# Fitting a nanobody to a helical patch on an A/B barrel protein

This site poses a mixed chemical problem: leucines and other nonpolar residues on its helices sit among charged and hydroxyl-bearing side chains. A binder has to cover the greasy surface without leaving buried polar groups short of hydrogen-bond partners. The target is a stress-response A/B barrel domain-containing protein from the unclassified Parcubacteria group, and the binder is a nanobody.

Target sequence: MIIHVALFKWRSEAAPATIEKLINDIRGLKNKIPQIVDIYVGENFSKWAKEYTHAVVVTTRSREDLDAYRAHSDHKPIADLCDSLEADSIGFDFES

Starting nanobody: EVQLVESGGGLVQAGGSLRLSCVASGIIIRNDVMAWYRQPPGNERDWVATINENLPVYADSVKGRFTVSRDNAKNTLYLQMNSLEPEDTATYYCWDYQNDIWGQGTLVTVSS

Folding the sequences together gives this model.
Amino acid sequence: MIIHVALFKWRSEAAPATIEKLINDIRGLKNKIPQIVDIYVGENFSKWAKEYTHAVVVTTRSREDLDAYRAHSDHKPIADLCDSLEADSIGFDFES
Amino acid sequence: EVQLVESGGGLVQAGGSLRLSCVASGIIIRNDVMAWYRQPPGNERDWVATINENLPVYADSVKGRFTVSRDNAKNTLYLQMNSLEPEDTATYYCWDYQNDIWGQGTLVTVSS
């Protein structure tokens, strides 16, 4: 199982409603991208996350399926928006 | 009915300039996250620029040459393209994220 993790700190100019829509659209990718085994998206409630406020966790069966997820036509505009709206992010991929 | 209509494309010599327009009808784009994408012939659609309120963000390939802006009175998004190169040849699309609406595109051809 491949575990793809992204942690986000958003730009202060990004409106809370825009971030809420983005987070919901990321959750909706489960229904559009068959390579997703599971997807978890949420706001941090821990004091240990520094300034990162949101996490996305995607699981796939293989690295090939993760690559297909990243390249998917429903994912690419979402990923571009994340890049445009983030002040910082951390990506972390591992096998479990 | 909600529509985005791009215009301003055409044939231009390398080193030239064009300004693209994206006119919105049926919605107010004033505070929307808006983006420009381009699709080179035979290739996938690539991100060009995003405008989020007053903050534009650009793809590395266009930084310093392209400028995105918005005229709220005209409900129009612009892309000023300077120092055009043959690699900028593509159909250019605007996108409104909040409404999930794409324009039909305007063709830009840059000849050497």

All structures and binding effects described here come from computation, and none has been measured. Residues are numbered sequentially along each chain, not by an antibody scheme. Each mutant of the nanobody is built from and compared with the baseline, the best design so far.

## CDR3 and the target helices

The mutant changing tryptophan 95 to valine, set against the starting baseline, is predicted to be a much weaker binder. Trp95, in the binder's CDR3 loop, rests against target Pro77 and Leu81. With valine the complex cannot be modelled reliably, plausibly because so small a side chain cannot cover the same surface. Tryptophan stays.

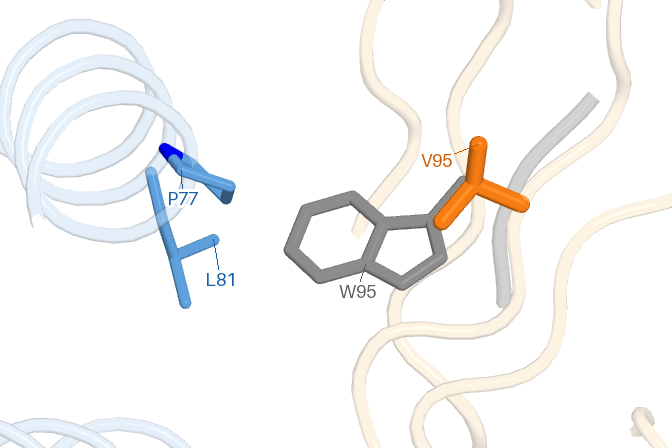
Tryptophan 95 to valine, with the old side chain gray, the new one orange, and target Pro77 and Leu81 blue. Only one of the repeated predictions is pictured each time, with dashes for its possible hydrogen bonds; the text counts only contacts that most of the models share.

With leucine 55 to lysine, tryptophan 95 to phenylalanine and tyrosine 97 to aspartate, predicted binding comes out far weaker. In the baseline, CDR2's Leu55 lies against target Arg11 and Glu13. CDR3's Tyr97 contacts target Lys21, Leu22 and Leu81 and hydrogen-bonds to Asp25 and the Leu22 backbone. The mutant has no dependable placement, so blame cannot be apportioned, and all three substitutions are dropped.

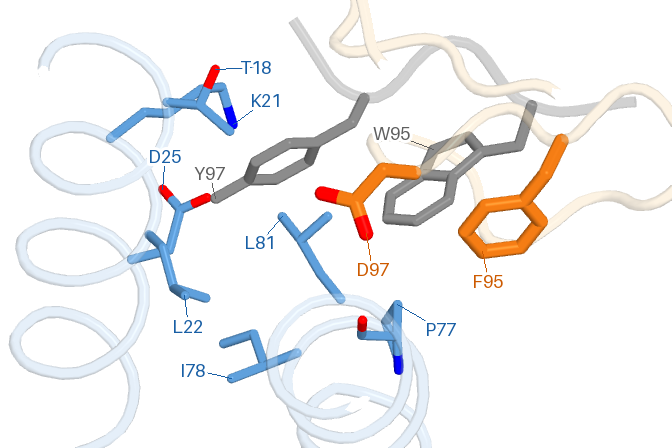
Tyrosine 97 to aspartate and tryptophan 95 to phenylalanine, near target Leu22, Asp25, Pro77 and Leu81.

## CDR1 and neighboring CDR2

Following valine 33 to threonine, asparagine 52 to aspartate and asparagine 54 to glycine, the complex shows improved predicted binding. In CDR1, Val33 only grazes target Thr18 and Leu81, whereas the similarly sized threonine has a hydroxyl and hydrogen-bonds to Thr18.

In CDR2, position 52 trades its contact with target Leu85 for light touches there and along the target loop from Arg11 to Ala15. Gly54 brushes target Glu13, where asparagine has no lasting contact, and binder Glu53 settles against target Ala15. The new hydrogen bond may contribute, but no substitution is tested alone. All three enter the baseline.

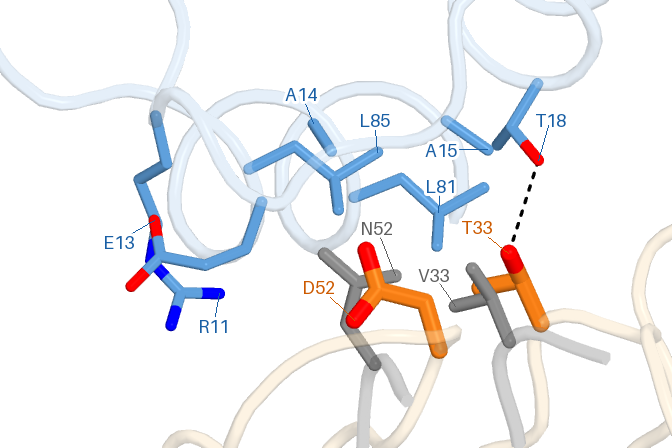
Asparagine 52 to aspartate and valine 33 to threonine, near target Arg11, Ala15, Thr18 and Leu85.

What changing isoleucine 28 to threonine does, basically, is leave computed binding as it was. Neither side chain at this CDR1 position steadily engages the target, and the loss of binder Glu53's contact with target Ala15 carries no evident cost. The baseline keeps isoleucine.

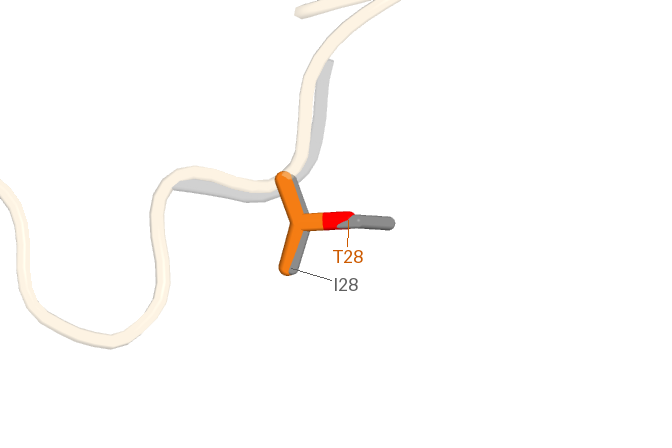
Isoleucine 28 to threonine, with no target residue close enough to draw.

## Around target Asp25 and Ser84

Introducing the substitution of tyrosine 97 to glutamate sharply decreases predicted affinity. The tyrosine lies among target Thr18, Lys21, Leu22 and Leu81, while the mutant yields no trustworthy complex. Glutamate removes the ring and probably brings a negative charge toward target Asp25. It is discarded.

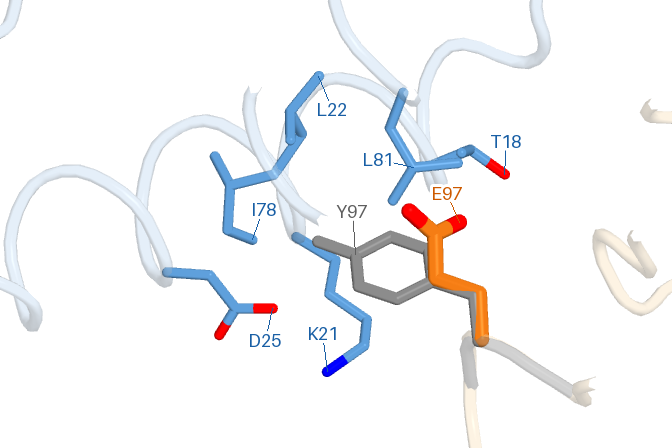
Tyrosine 97 to glutamate, overlaid on the earlier design's pose, near target Lys21, Leu22 and Asp25.

The mutant combining aspartate 52 to threonine, valine 57 to phenylalanine and tyrosine 97 to arginine is predicted to be a much weaker binder than the baseline. It alters a light contact at position 52, enlarges the CDR2 residue lying against target Ser84, and removes the tyrosine ring. Arginine could in principle pair with target Asp25, but no reliable arrangement emerges. The baseline stands.

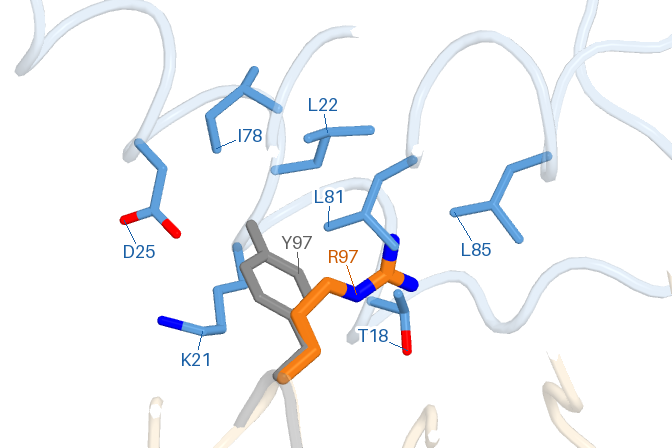
Tyrosine 97 to arginine, overlaid on the earlier design's pose, near target Leu22, Asp25 and Leu81.

## The CDR2 backbone

With proline 56 to leucine, predicted binding comes out stronger than for the baseline. Neither residue holds a contact with the target, but neighbors gain some: binder Asp52 now presses against target Thr18, and binder Leu55 against target Arg11 and Glu13. Proline restricts backbone geometry, so replacing it may let CDR2 settle closer. Leu56 joins the baseline.

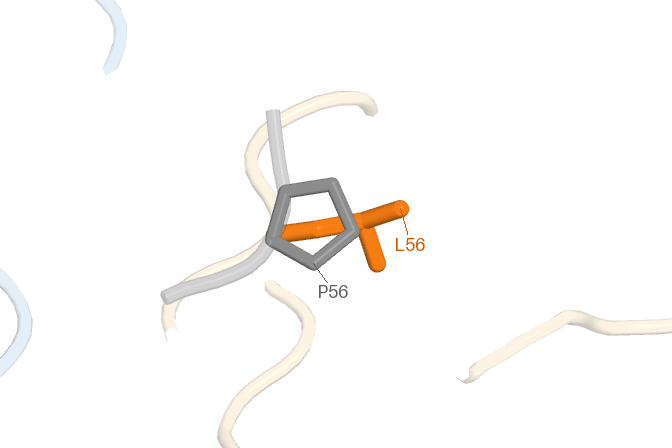
Proline 56 to leucine, with no target residue near enough to show.

## The helical surface under CDR3

Following tyrosine 97 to glutamate on this new baseline, the complex shows severely impaired predicted binding. The tyrosine here also reaches target Ile78 and keeps its hydrogen bonds to Asp25 and the Leu22 backbone. The mutant again cannot be placed with confidence, suggesting that the altered CDR2 cannot compensate. Tyrosine stays.

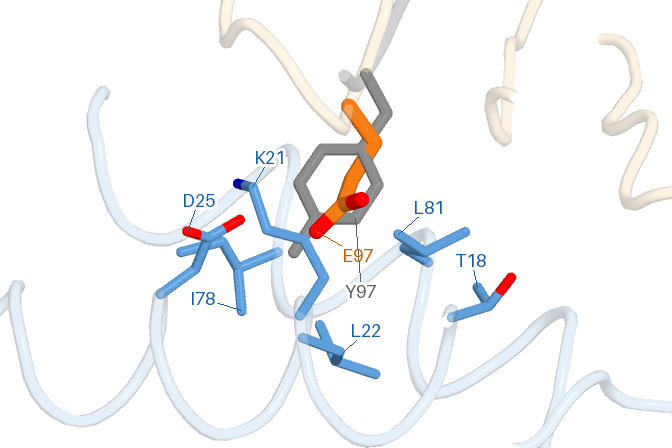
Tyrosine 97 to glutamate, near target Leu22, Asp25, Ile78 and Leu81.

What threonine 33 to serine, tryptophan 95 to aspartate and glutamine 98 to aspartate do together is greatly reduce expected binding. In the baseline, these residues meet target Thr18, the Pro77 and Leu81 patch, and Lys21, respectively. The mutant's contacts are uncertain. A carboxylate facing the nonpolar patch is a likely liability, though its effect is not isolated, and the set is dropped.

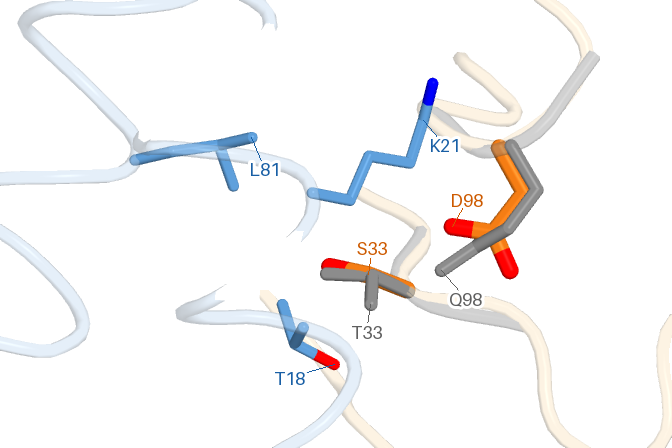
Threonine 33 to serine and glutamine 98 to aspartate, overlaid on the earlier design's pose, near target Thr18, Lys21 and Leu81.

Changing tryptophan 95 to isoleucine greatly decreases modelled affinity. Isoleucine loses target Leu81 and only skims Pro77. Binder Tyr97 also loses its contact with target Ile78 and its hydrogen bond to the Leu22 backbone, while binder Asp100 ends up near the like-charged target Asp25. Hydrophobicity alone seems insufficient: the broad tryptophan ring, which is retained, may also position the rest of CDR3.

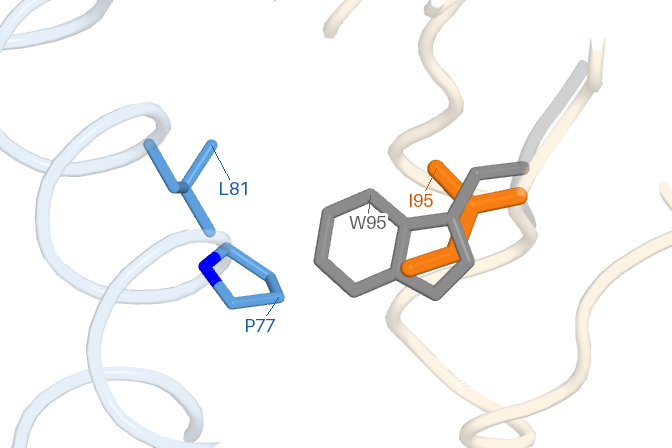
Tryptophan 95 to isoleucine, beside target Pro77 and Leu81.

## Contacts across CDR2 and CDR3

The mutant carrying threonine 50 to valine, aspartate 52 to arginine and leucine 55 to tyrosine is computed to be a far weaker binder. In the baseline, Thr50 hydrogen-bonds to target Ser84, Asp52 to target Thr18 and the Ala15 backbone, and Leu55 lines the target loop. Valine lacks the hydroxyl and the larger residues may crowd that loop, but there is no reliable complex to confirm this. None is kept.

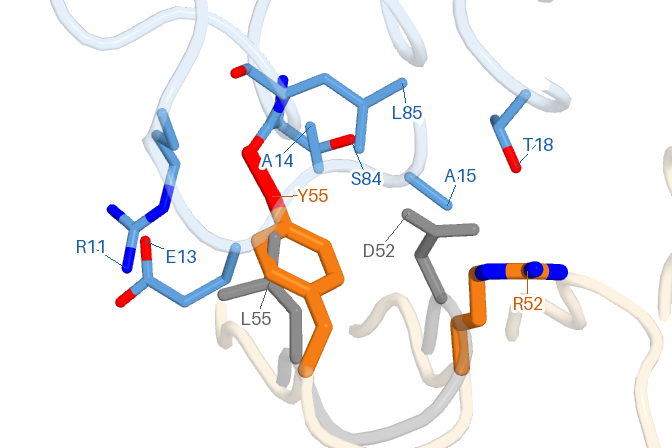
Aspartate 52 to arginine and leucine 55 to tyrosine, near target Arg11, Glu13, Ala15 and Thr18.

With glutamine 98 to asparagine, predicted binding comes out about equal to the baseline. Glutamine leans on target Lys21, which the shorter amide scarcely reaches, so close contact here appears to matter little. Glutamine remains.

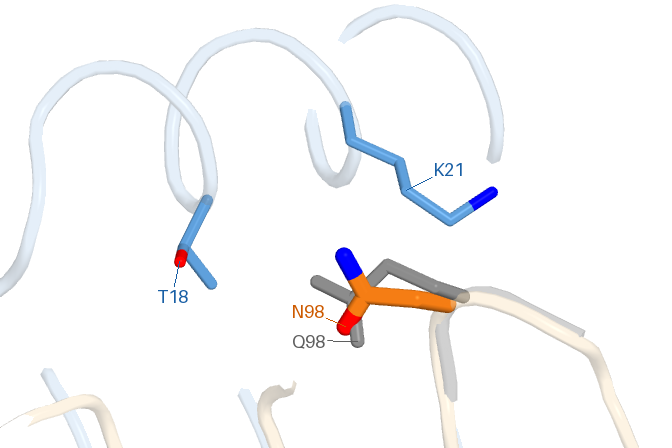
Glutamine 98 to asparagine, beside target Thr18 and Lys21.

Following aspartate 52 to glutamine, glutamate 53 to tryptophan and tyrosine 97 to tryptophan, the complex shows heavily impaired predicted binding. Gln52 still touches target Thr18 but lacks aspartate's hydrogen bonds, and Trp53 gives up the contact with target Ala15. Trp97 bonds to target Asp25 but not to the Leu22 backbone. Binder Thr33 and Leu55 also lose target Thr18 and Glu13, respectively. The added bulk may disturb the fit across all three loops, and the baseline is unchanged.

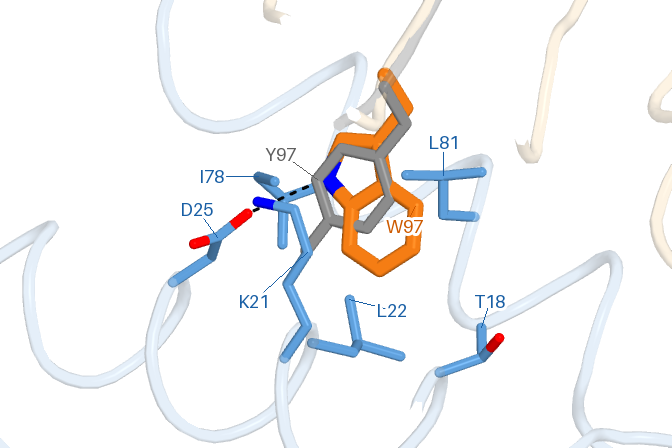
Tyrosine 97 to tryptophan, near target Thr18, Leu22, Asp25 and Leu81.

The combined effect of threonine 50 to serine, aspartate 52 to asparagine and leucine 55 to aspartate is to reduce predicted binding steeply. Ser50 loses the hydrogen bond to target Ser84, Asn52 retains only its contact with target Leu85, and binder Thr33 sits less snugly against target Thr18. Asp55 gains a salt bridge with target Arg11 but also lies near negatively charged Glu13. The new ion pair apparently cannot offset the repulsion and lost bonds, so the set is discarded.

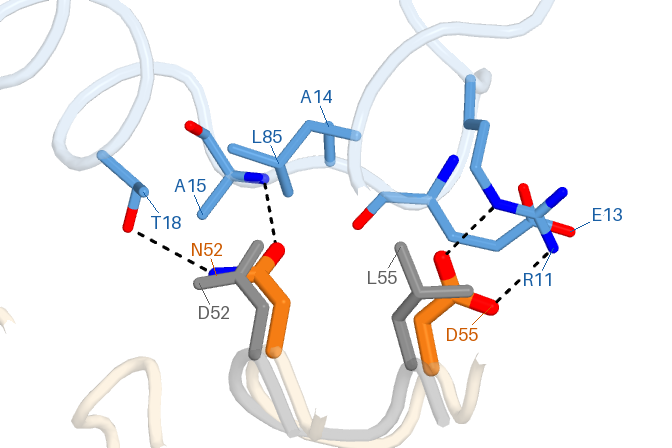
Aspartate 52 to asparagine and leucine 55 to aspartate, near target Arg11, Glu13, Thr18 and Leu85.

Introducing aspartate 52 to tyrosine, leucine 55 to isoleucine and tyrosine 97 to arginine greatly lowers expected affinity. These replace the binder's hydrogen-bond partners for the target Ala15 and Leu22 backbones and reshape its contact with the target loop. No credible bound arrangement emerges to show which matters most, and none is carried forward.

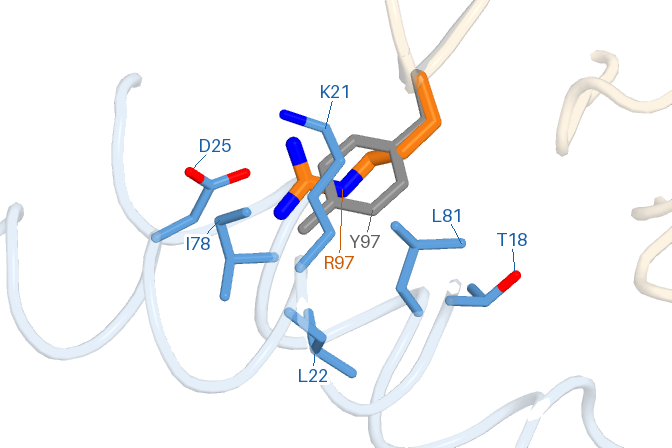
Tyrosine 97 to arginine, overlaid on the earlier design's pose, near target Leu22, Asp25 and Ile78.

The mutant with tyrosine 97 to tryptophan alone, set against the baseline, is predicted to be a weaker binder. Tryptophan keeps contact with target Lys21, Leu22 and Leu81 and still hydrogen-bonds to Asp25, but loses Ile78 and the Leu22 backbone bond. It also touches target Thr18, from which binder Thr33 disengages. The penalty is milder than for glutamate, suggesting that another aromatic ring does part of tyrosine's job. Tyrosine is retained.

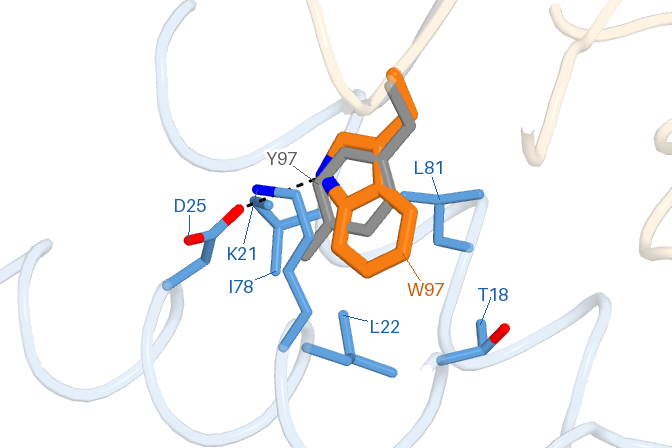
Tyrosine 97 to tryptophan, among target Thr18, Lys21, Leu22, Asp25, Ile78 and Leu81.

## The whole interface

The best design carries valine 33 to threonine, asparagine 52 to aspartate, asparagine 54 to glycine and proline 56 to leucine. It is predicted to bind far better than the starting nanobody, and its interface is modelled with confidence.

Final nanobody: EVQLVESGGGLVQAGGSLRLSCVASGIIIRNDTMAWYRQPPGNERDWVATIDEGLLVYADSVKGRFTVSRDNAKNTLYLQMNSLEPEDTATYYCWDYQNDIWGQGTLVTVSS

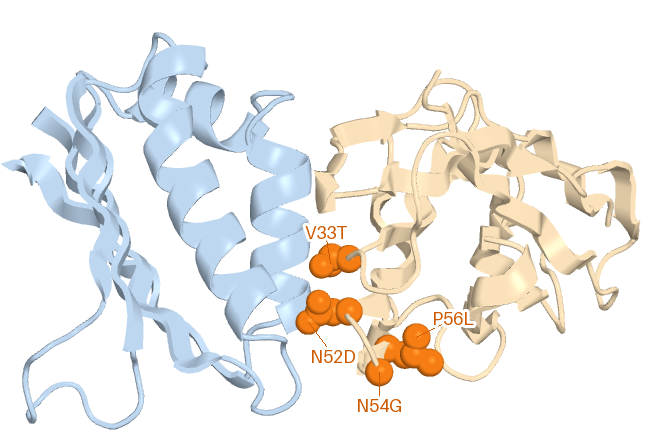
The final complex, with the target pale blue, the binder pale orange, and side chains that differ from the start as orange spheres.

The predictions favor an aromatic center in CDR3: tryptophan at 95 over target Pro77 and Leu81, and tyrosine at 97 for nonpolar contact plus hydrogen bonds to target Asp25 and the Leu22 backbone. Binder framework residues Tyr37 and Trp47 meet target Asp80, though their importance is untested.

Around that center, the favored design has compact polar residues, with Thr33 and Asp52 bonding to target Thr18 and Thr50 to target Ser84, plus an uncharged Leu55 beside the target's mixed-charge loop. The evidence for these comes from combined substitutions, whereas leucine at 56 is favored over proline on its own. Binder positions 28 and 98 tolerate the single substitutions tried.

The predictions argue against smaller side chains at 95, charged residues or tryptophan at 97, and combinations that enlarge position 52 or strip CDR2 of its hydrogen bonds.